Editing a minibinder against an SH3 domain-binding protein

The target is SH3 domain-binding glutamic acid-rich-like protein 2-like isoform X2, from Enteropneusta.

Target sequence: MVLKVYYSSVSSSPQIKKQQQAVFMVLEGKHIEFDRIDISVDEEQKTFMWQNSRQPDTGKPLPPQLFSDTEYLGDFEDFDEAKETKNLYIFLKLPNLEPPSPSENTDNQ

Starting binder: SEKEIRQEILLIIIEILQKYIKEAIKKASKKRARRLRRYLNLLEILKKFVKKHPPSEKQYKAYMEGINEILEKVKQ

This is the structural model for those sequences.
Amino acid sequence: MVLKVYYSSVSSSPQIKKQQQAVFMVLEGKHIEFDRIDISVDEEQKTFMWQNSRQPDTGKPLPPQLFSDTEYLGDFEDFDEAKETKNLYIFLKLPNLEPPSPSENTDNQ
Amino acid sequence: SEKEIRQEILLIIIEILQKYIKEAIKKASKKRARRLRRYLNLLEILKKFVKKHPPSEKQYKAYMEGINEILEKVKQ
Repeated sequence: MVLKVYYSSVSSSPQIKKQQQAVFMVLEGKHIEFDRIDISVDEEQKTFMWQNSRQPDTGKPLPPQLFSDTEYLGDFEDFDEAKETKNLYIFLKLPNLEPPSPSENTDNQ
Repeated sequence: SEKEIRQEILLIIIEILQKYIKEAIKKASKKRARRLRRYLNLLEILKKFVKKHPPSEKQYKAYMEGINEILEKVKQ
């Protein structure tokens, strides 16, 4: 199982840039392994993201989009809500990772 | 065993909350229904994992914290 974050290195949208960076920072800060897939340089992967992400009412799905191998997990809104409700590992389908209990915060750095 | 007791309790709680959310979806706006379906998905993932893996005490506390956060959001 490989967690993949589809993103664009050349997005002109400040919001998309911010969302992509937030996903990367959260995953890196929690030491969660993942692959970054740059859709701006890989047409096949861009097409895959467009076809396999939740379809918006108009237009095409926008990055960031998260997948477990080829299984769709969600977009930034899904990711952020899971993080805010303390369900991130469940959302990422990594529930076997044992998060620290609220009373055992070891992240002092 | 204690793990099996925690497993049973979690599964009961998850199923009750899923039923509550499904009923709430019937009355919800399109936007709220999307959020509620997001919670159903999270609970389904957890339920499938817990069915296969009786939780440790540490896991149980973490899972219950996430379940309680979802419950609070559904009540809003």

All structures and binding effects here are computed estimates that only experiments could confirm.

1. Once Leu46→Val and Glu65→Asn are made in the binder, the predicted interaction is badly undermined relative to the start. Val46 still meets target Ile90, but neutral Asn65 gives up the salt bridge to target Lys86. Both new residues favor helices less, which may contribute. The starting design remains the current lead.

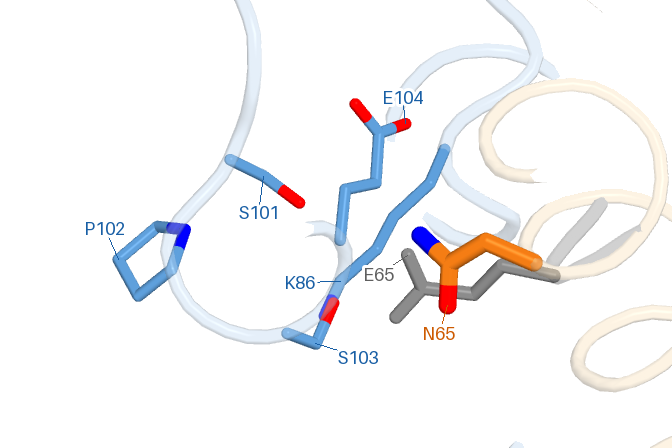
Glu65→Asn and target Lys86, with the old side chain gray, the new one orange and target residues blue. Throughout, dashed lines are the polar contacts of just the one model drawn; only those that persist from model to model count as bonds in the text.

2. The Leu46→Ile, Phe49→Met and Lys58→Glu mutant is predicted to bind far worse than the current lead. The binder shifts, and although Ile46 stays against target Ile90, Met49 loses target Pro95. Glu58 leaves target Pro100 and Glu104, plausibly because reversing the charge turns a salt bridge into repulsion.

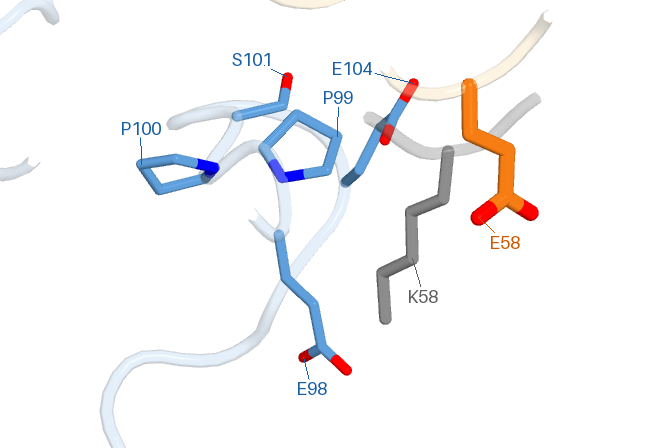
Lys58→Glu with target Glu98, Pro100 and Glu104.

3. According to the structural model, Tyr63→Lys with Ile70→Pro sharply decreases binding. The original residues only graze the target, and the mutant cannot be placed reliably, so contacts offer no explanation. Proline may disrupt the binder's third helix.

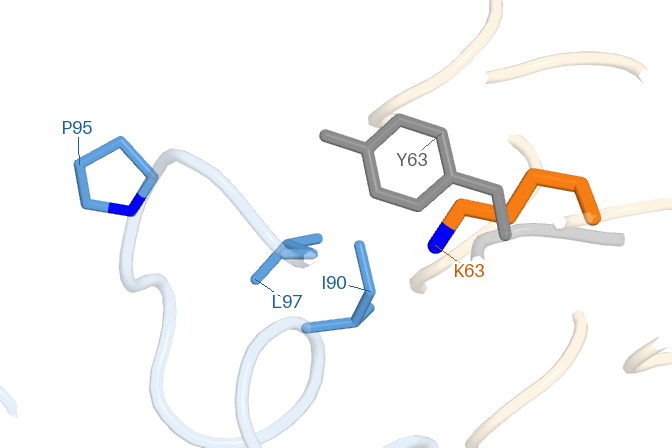
Tyr63→Lys with target Ile90, Pro95 and Leu97.

4. Under Tyr63→Asp and Glu69→Pro, predicted affinity goes down steeply. In the current lead, Glu69 touches target Thr85 and pairs with target Lys86; the mutant has no dependable binding arrangement. A proline within a helix and a charge near nonpolar target Ile90 and Pro95 are both plausible causes.

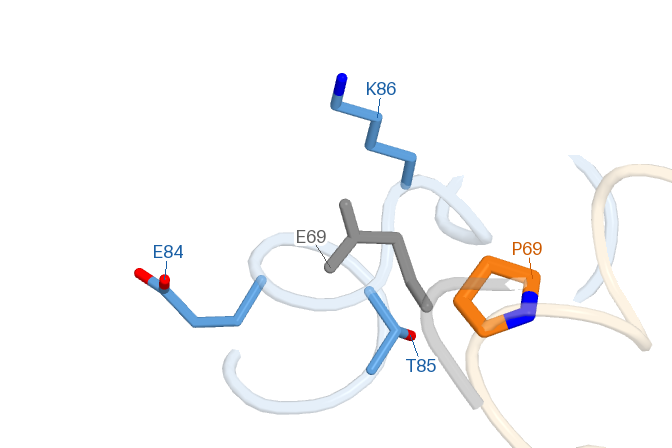
Glu69→Pro with target Glu84, Thr85 and Lys86.

5. Ile45→Thr and Lys58→Gln leave the binder's modelled hold about as it was. Thr45 still meets target Ile90 and now hydrogen-bonds to target Lys93. Gln58 keeps target Pro100 but loses the salt bridge to target Glu104. Gain and loss may offset each other, and the current lead is unchanged.

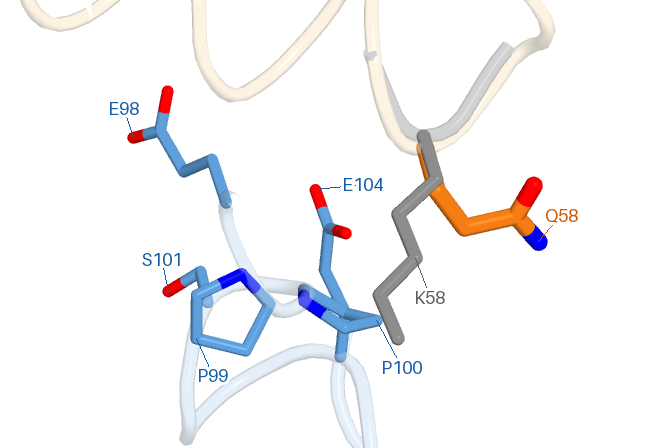
Lys58→Gln with target Pro100 and Glu104.

6. With Arg35→His, Tyr39→Asn and Tyr63→Met in place, the binder is expected to bind far worse. The shorter side chains at 35 and 39 surrender a salt bridge and a hydrogen bond to target Glu81. Met63 reaches target Leu97 and binder Lys73 pairs with target Glu81, apparently without making up the difference.

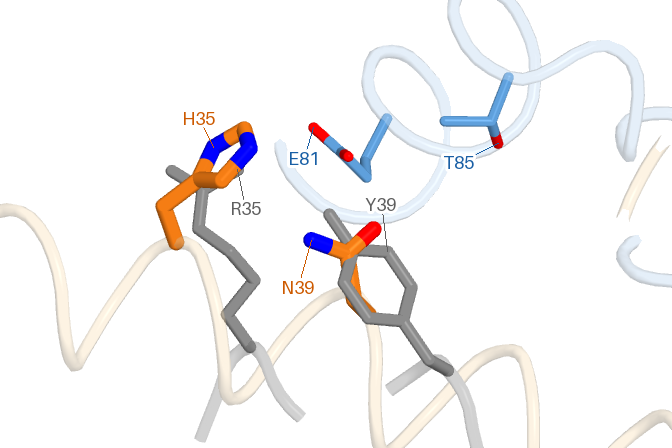
Tyr39→Asn and Arg35→His with target Glu81 and Thr85.

7. Once Leu46→His and Glu69→Gly are made, the predicted interaction is strengthened. His46 keeps leucine's contact with target Ile90, and its polar ring adds a hydrogen bond to target Asn87. That may outweigh the salt bridges that binder positions 65 and 69 lose to target Lys86, though neither edit is tested alone. This mutant becomes the current lead.

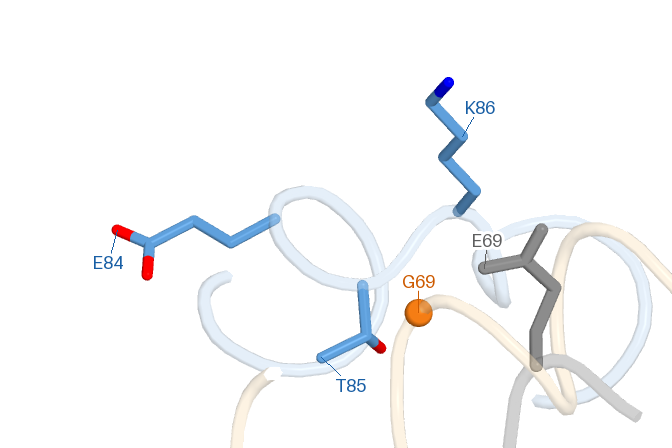
Glu69→Gly with target Thr85 and Lys86.

8. The Asn41→Arg, Lys58→Gln and Tyr63→Phe mutant is predicted to bind better than the current lead. Where asparagine made no lasting contact, the longer Arg41 forms a salt bridge with target Asp78, despite lying against positive target Arg54. Gln58 trades a salt bridge to target Glu98 for contact with target Pro100. Phe63, lacking the hydroxyl, rests against target Pro95 as well as Ile90. All three edits are carried forward.

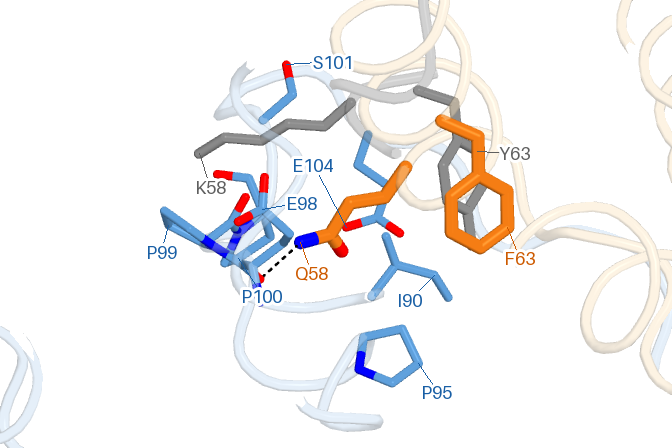
Lys58→Gln and Tyr63→Phe with target Ile90, Pro95, Glu98 and Pro100.

9. According to the structural model, Arg38→Lys with Ile70→Gly greatly decreases binding. In the current lead, Arg38 bridges target Glu77 and Glu81, and Ile70 touches target Thr85. The mutant's placement is uncertain, but lysine may span the acids less well than arginine's broad tip, and glycine may loosen the third helix.

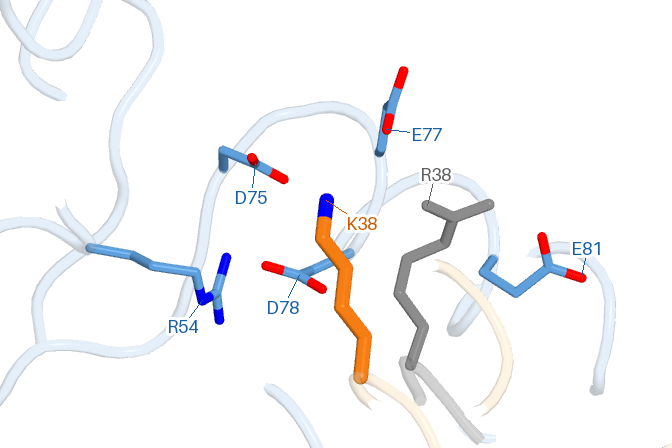
Arg38→Lys, laid onto the earlier design's pose, with target Glu77, Asp78 and Glu81.

10. Under Phe49→Gly and Glu65→Asn, predicted affinity goes down. Gly49 has no side chain to cover target Ile90 and Pro95, and Asn65 loses the salt bridge to target Lys86. Lost contacts or less stable helices could be responsible.

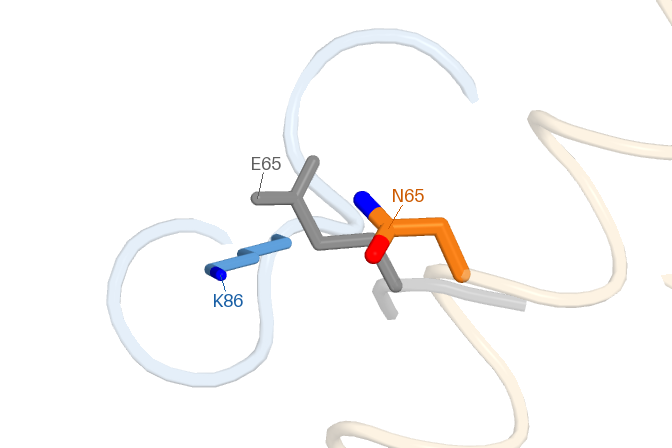
Glu65→Asn with target Lys86.

11. Glu2→Asn, Arg38→Tyr and Lys73→Tyr leave the modelled hold much looser. No trustworthy complex emerges. Of the replaced residues, only Arg38 engages the target closely, so removing its positive charge from beside target Glu77 and Glu81 is the likeliest cause.

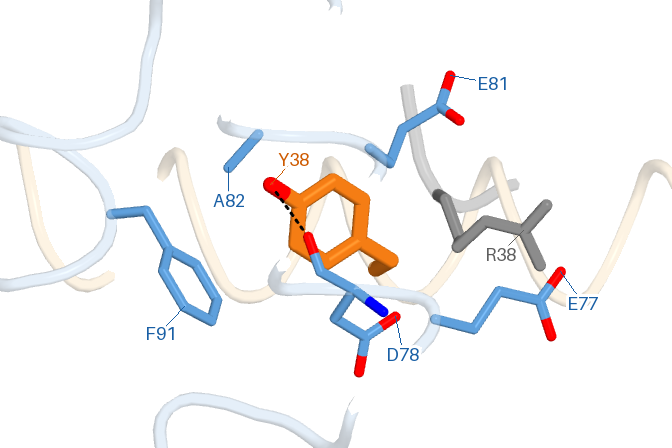
Arg38→Tyr with target Glu77, Asp78 and Glu81.

12. With Ile45→Thr, Phe49→Leu and Lys61→Gly in place, the binder is expected to bind better. Thr45 keeps target Ile90 and exchanges target Phe91 for Lys93. Leu49 retains little of phenylalanine's packing, and position 61 makes no lasting contact before or after. The gain may come from a shift of the binder, which brings its Ala62 and Phe63 onto target Leu97 and lets its Gln58 hydrogen-bond to the backbone of target Asn96. This mutant becomes the current lead.

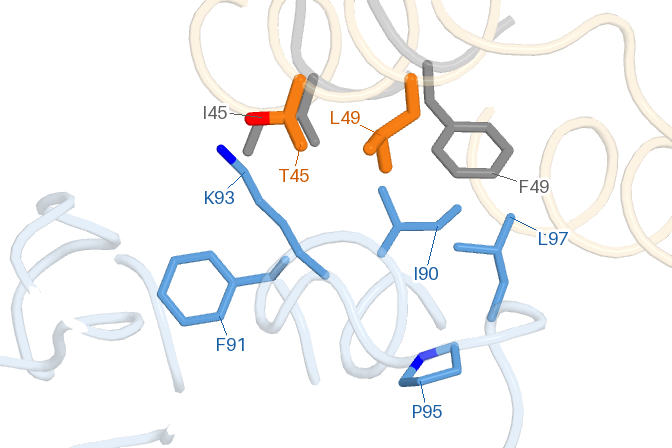
Ile45→Thr and Phe49→Leu with target Ile90, Lys93, Pro95 and Leu97.

13. Once Arg35→Thr, Arg41→His and Phe63→Ile are made, the predicted interaction is severely undermined. Thr35 scarcely reaches target Glu81, His41 loses the salt bridge to target Asp78, and Ile63 keeps target Leu97 but loses Ile90. The smaller side chains seem to fall short at both acidic and nonpolar patches.

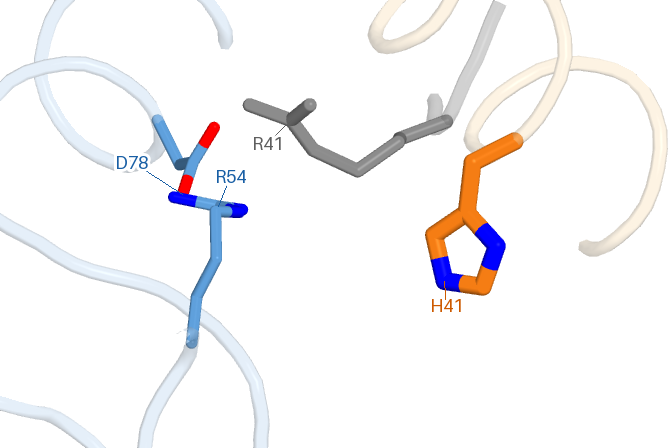
Arg41→His with target Arg54 and Asp78.

14. The Leu42→Ile and Thr45→Ala mutant is predicted to bind far worse than the current lead. Ile42, branching nearer the backbone, keeps target Ala82 and Asn87 but misses Phe91. Ala45 loses target Ile90 and Lys93. Together these changes suggest that shape and reach matter on this patch.

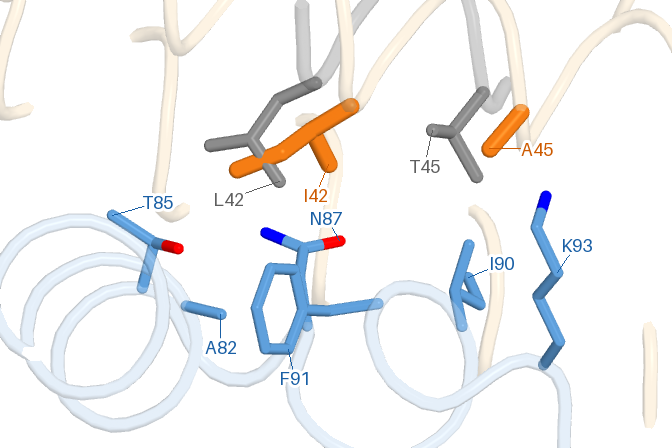
Leu42→Ile and Thr45→Ala with target Ala82, Asn87, Ile90, Phe91 and Lys93.

15. According to the structural model, Arg35→Glu, Tyr39→His and His46→Phe strongly decrease binding. His39 preserves the hydrogen bond to target Glu81, but Glu35 hardly touches that acid and may be repelled. Phe46 lies against target Asn87 and Ile90, yet its ring cannot supply histidine's hydrogen bond.

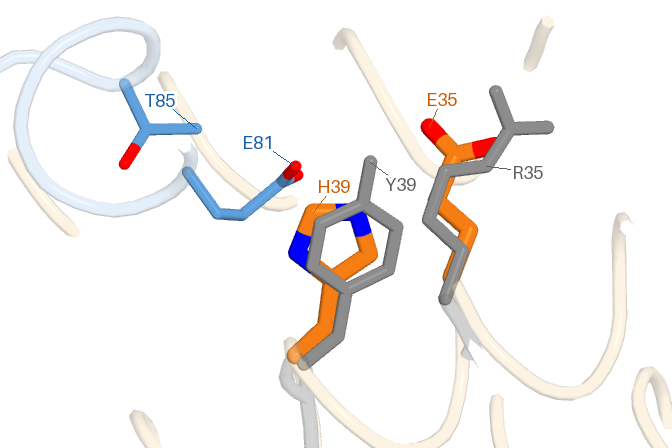
Tyr39→His and Arg35→Glu with target Glu81 and Thr85.

16. Under Arg38→Pro and Tyr39→Phe, predicted affinity goes down. Both positions still touch the target, but Pro38 forms no salt bridges to target Glu77 and Glu81, and Phe39 lacks the hydroxyl that bonded to the latter. Packing alone seems a poor substitute, and proline may also strain the second helix.

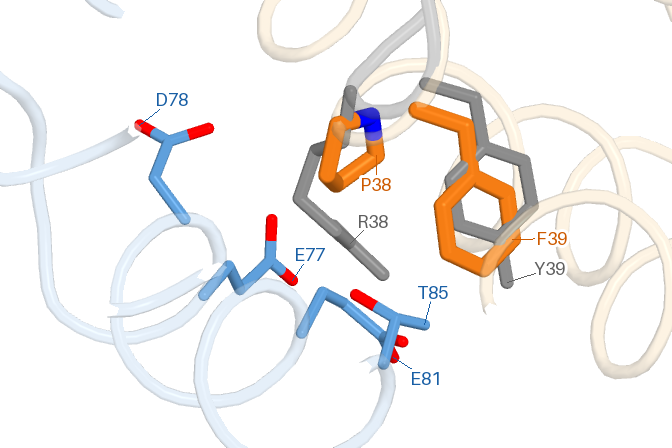
Arg38→Pro and Tyr39→Phe with target Glu77 and Glu81.

17. Leu42→Tyr, Leu49→Ala and Glu65→Ser leave the modelled hold far looser. The mutant cannot be positioned with confidence, so its contacts are unknown. Tyrosine may be too bulky for leucine's place against target Ala82, Asn87 and Phe91, and serine may be too short to reach target Lys86.

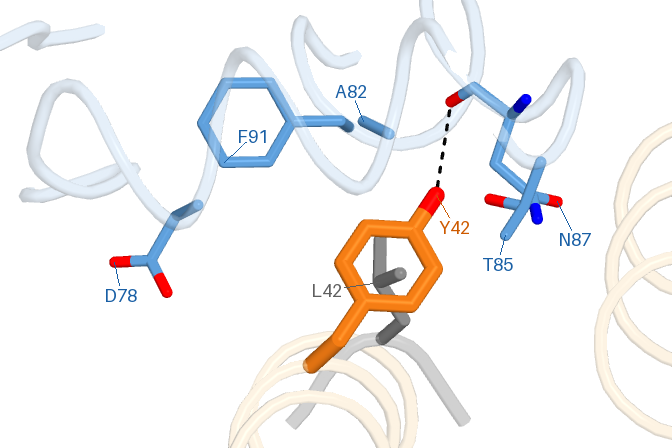
Leu42→Tyr with target Ala82, Asn87 and Phe91.

The best design overall is mutant 12, predicted to bind far better than the start, with a confidently modelled interface. It carries Asn41→Arg, Ile45→Thr, Leu46→His, Phe49→Leu, Lys58→Gln, Lys61→Gly, Tyr63→Phe and Glu69→Gly.

Final binder: SEKEIRQEILLIIIEILQKYIKEAIKKASKKRARRLRRYLRLLETHKKLVKKHPPSEQQYGAFMEGINGILEKVKQ

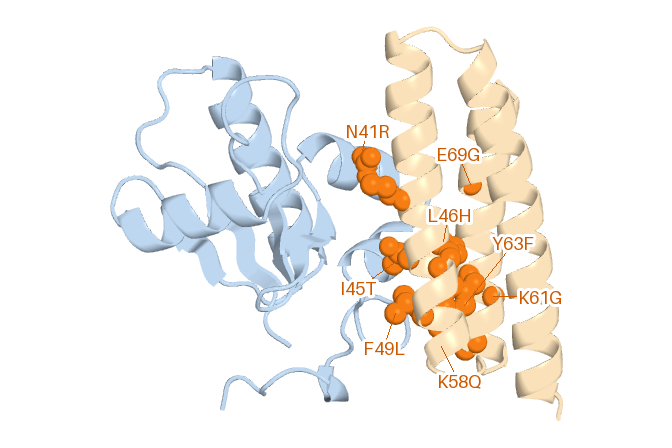
The final complex, with the target pale blue, the binder pale orange and side chains that differ from the start as orange spheres.

The predictions favor a binder whose second helix meets target Glu77, Asp78 and Glu81 with long, positive side chains and a hydrogen-bond donor: arginines at 35, 38 and 41, and tyrosine at 39. Further along that helix, they favor Leu42 against target Ala82 and Phe91, threonine or isoleucine at 45 against target Ile90, and His46, which both packs and hydrogen-bonds to target Asn87. On the third helix, the favored design sets Ala62 and Phe63 against nonpolar target Leu97, with hydrogen bonds from Gln58 to target Asn96 and Glu98 and from the Gly66 backbone to target Asn87. Salt bridges to target Lys86 appear dispensable.

The predictions disfavor replacing those arginines, reshaping Leu42, putting acids at binder positions 35, 58 or 63, and introducing proline into either contact helix. Because every mutant combines edits, each preference for a single position remains an inference.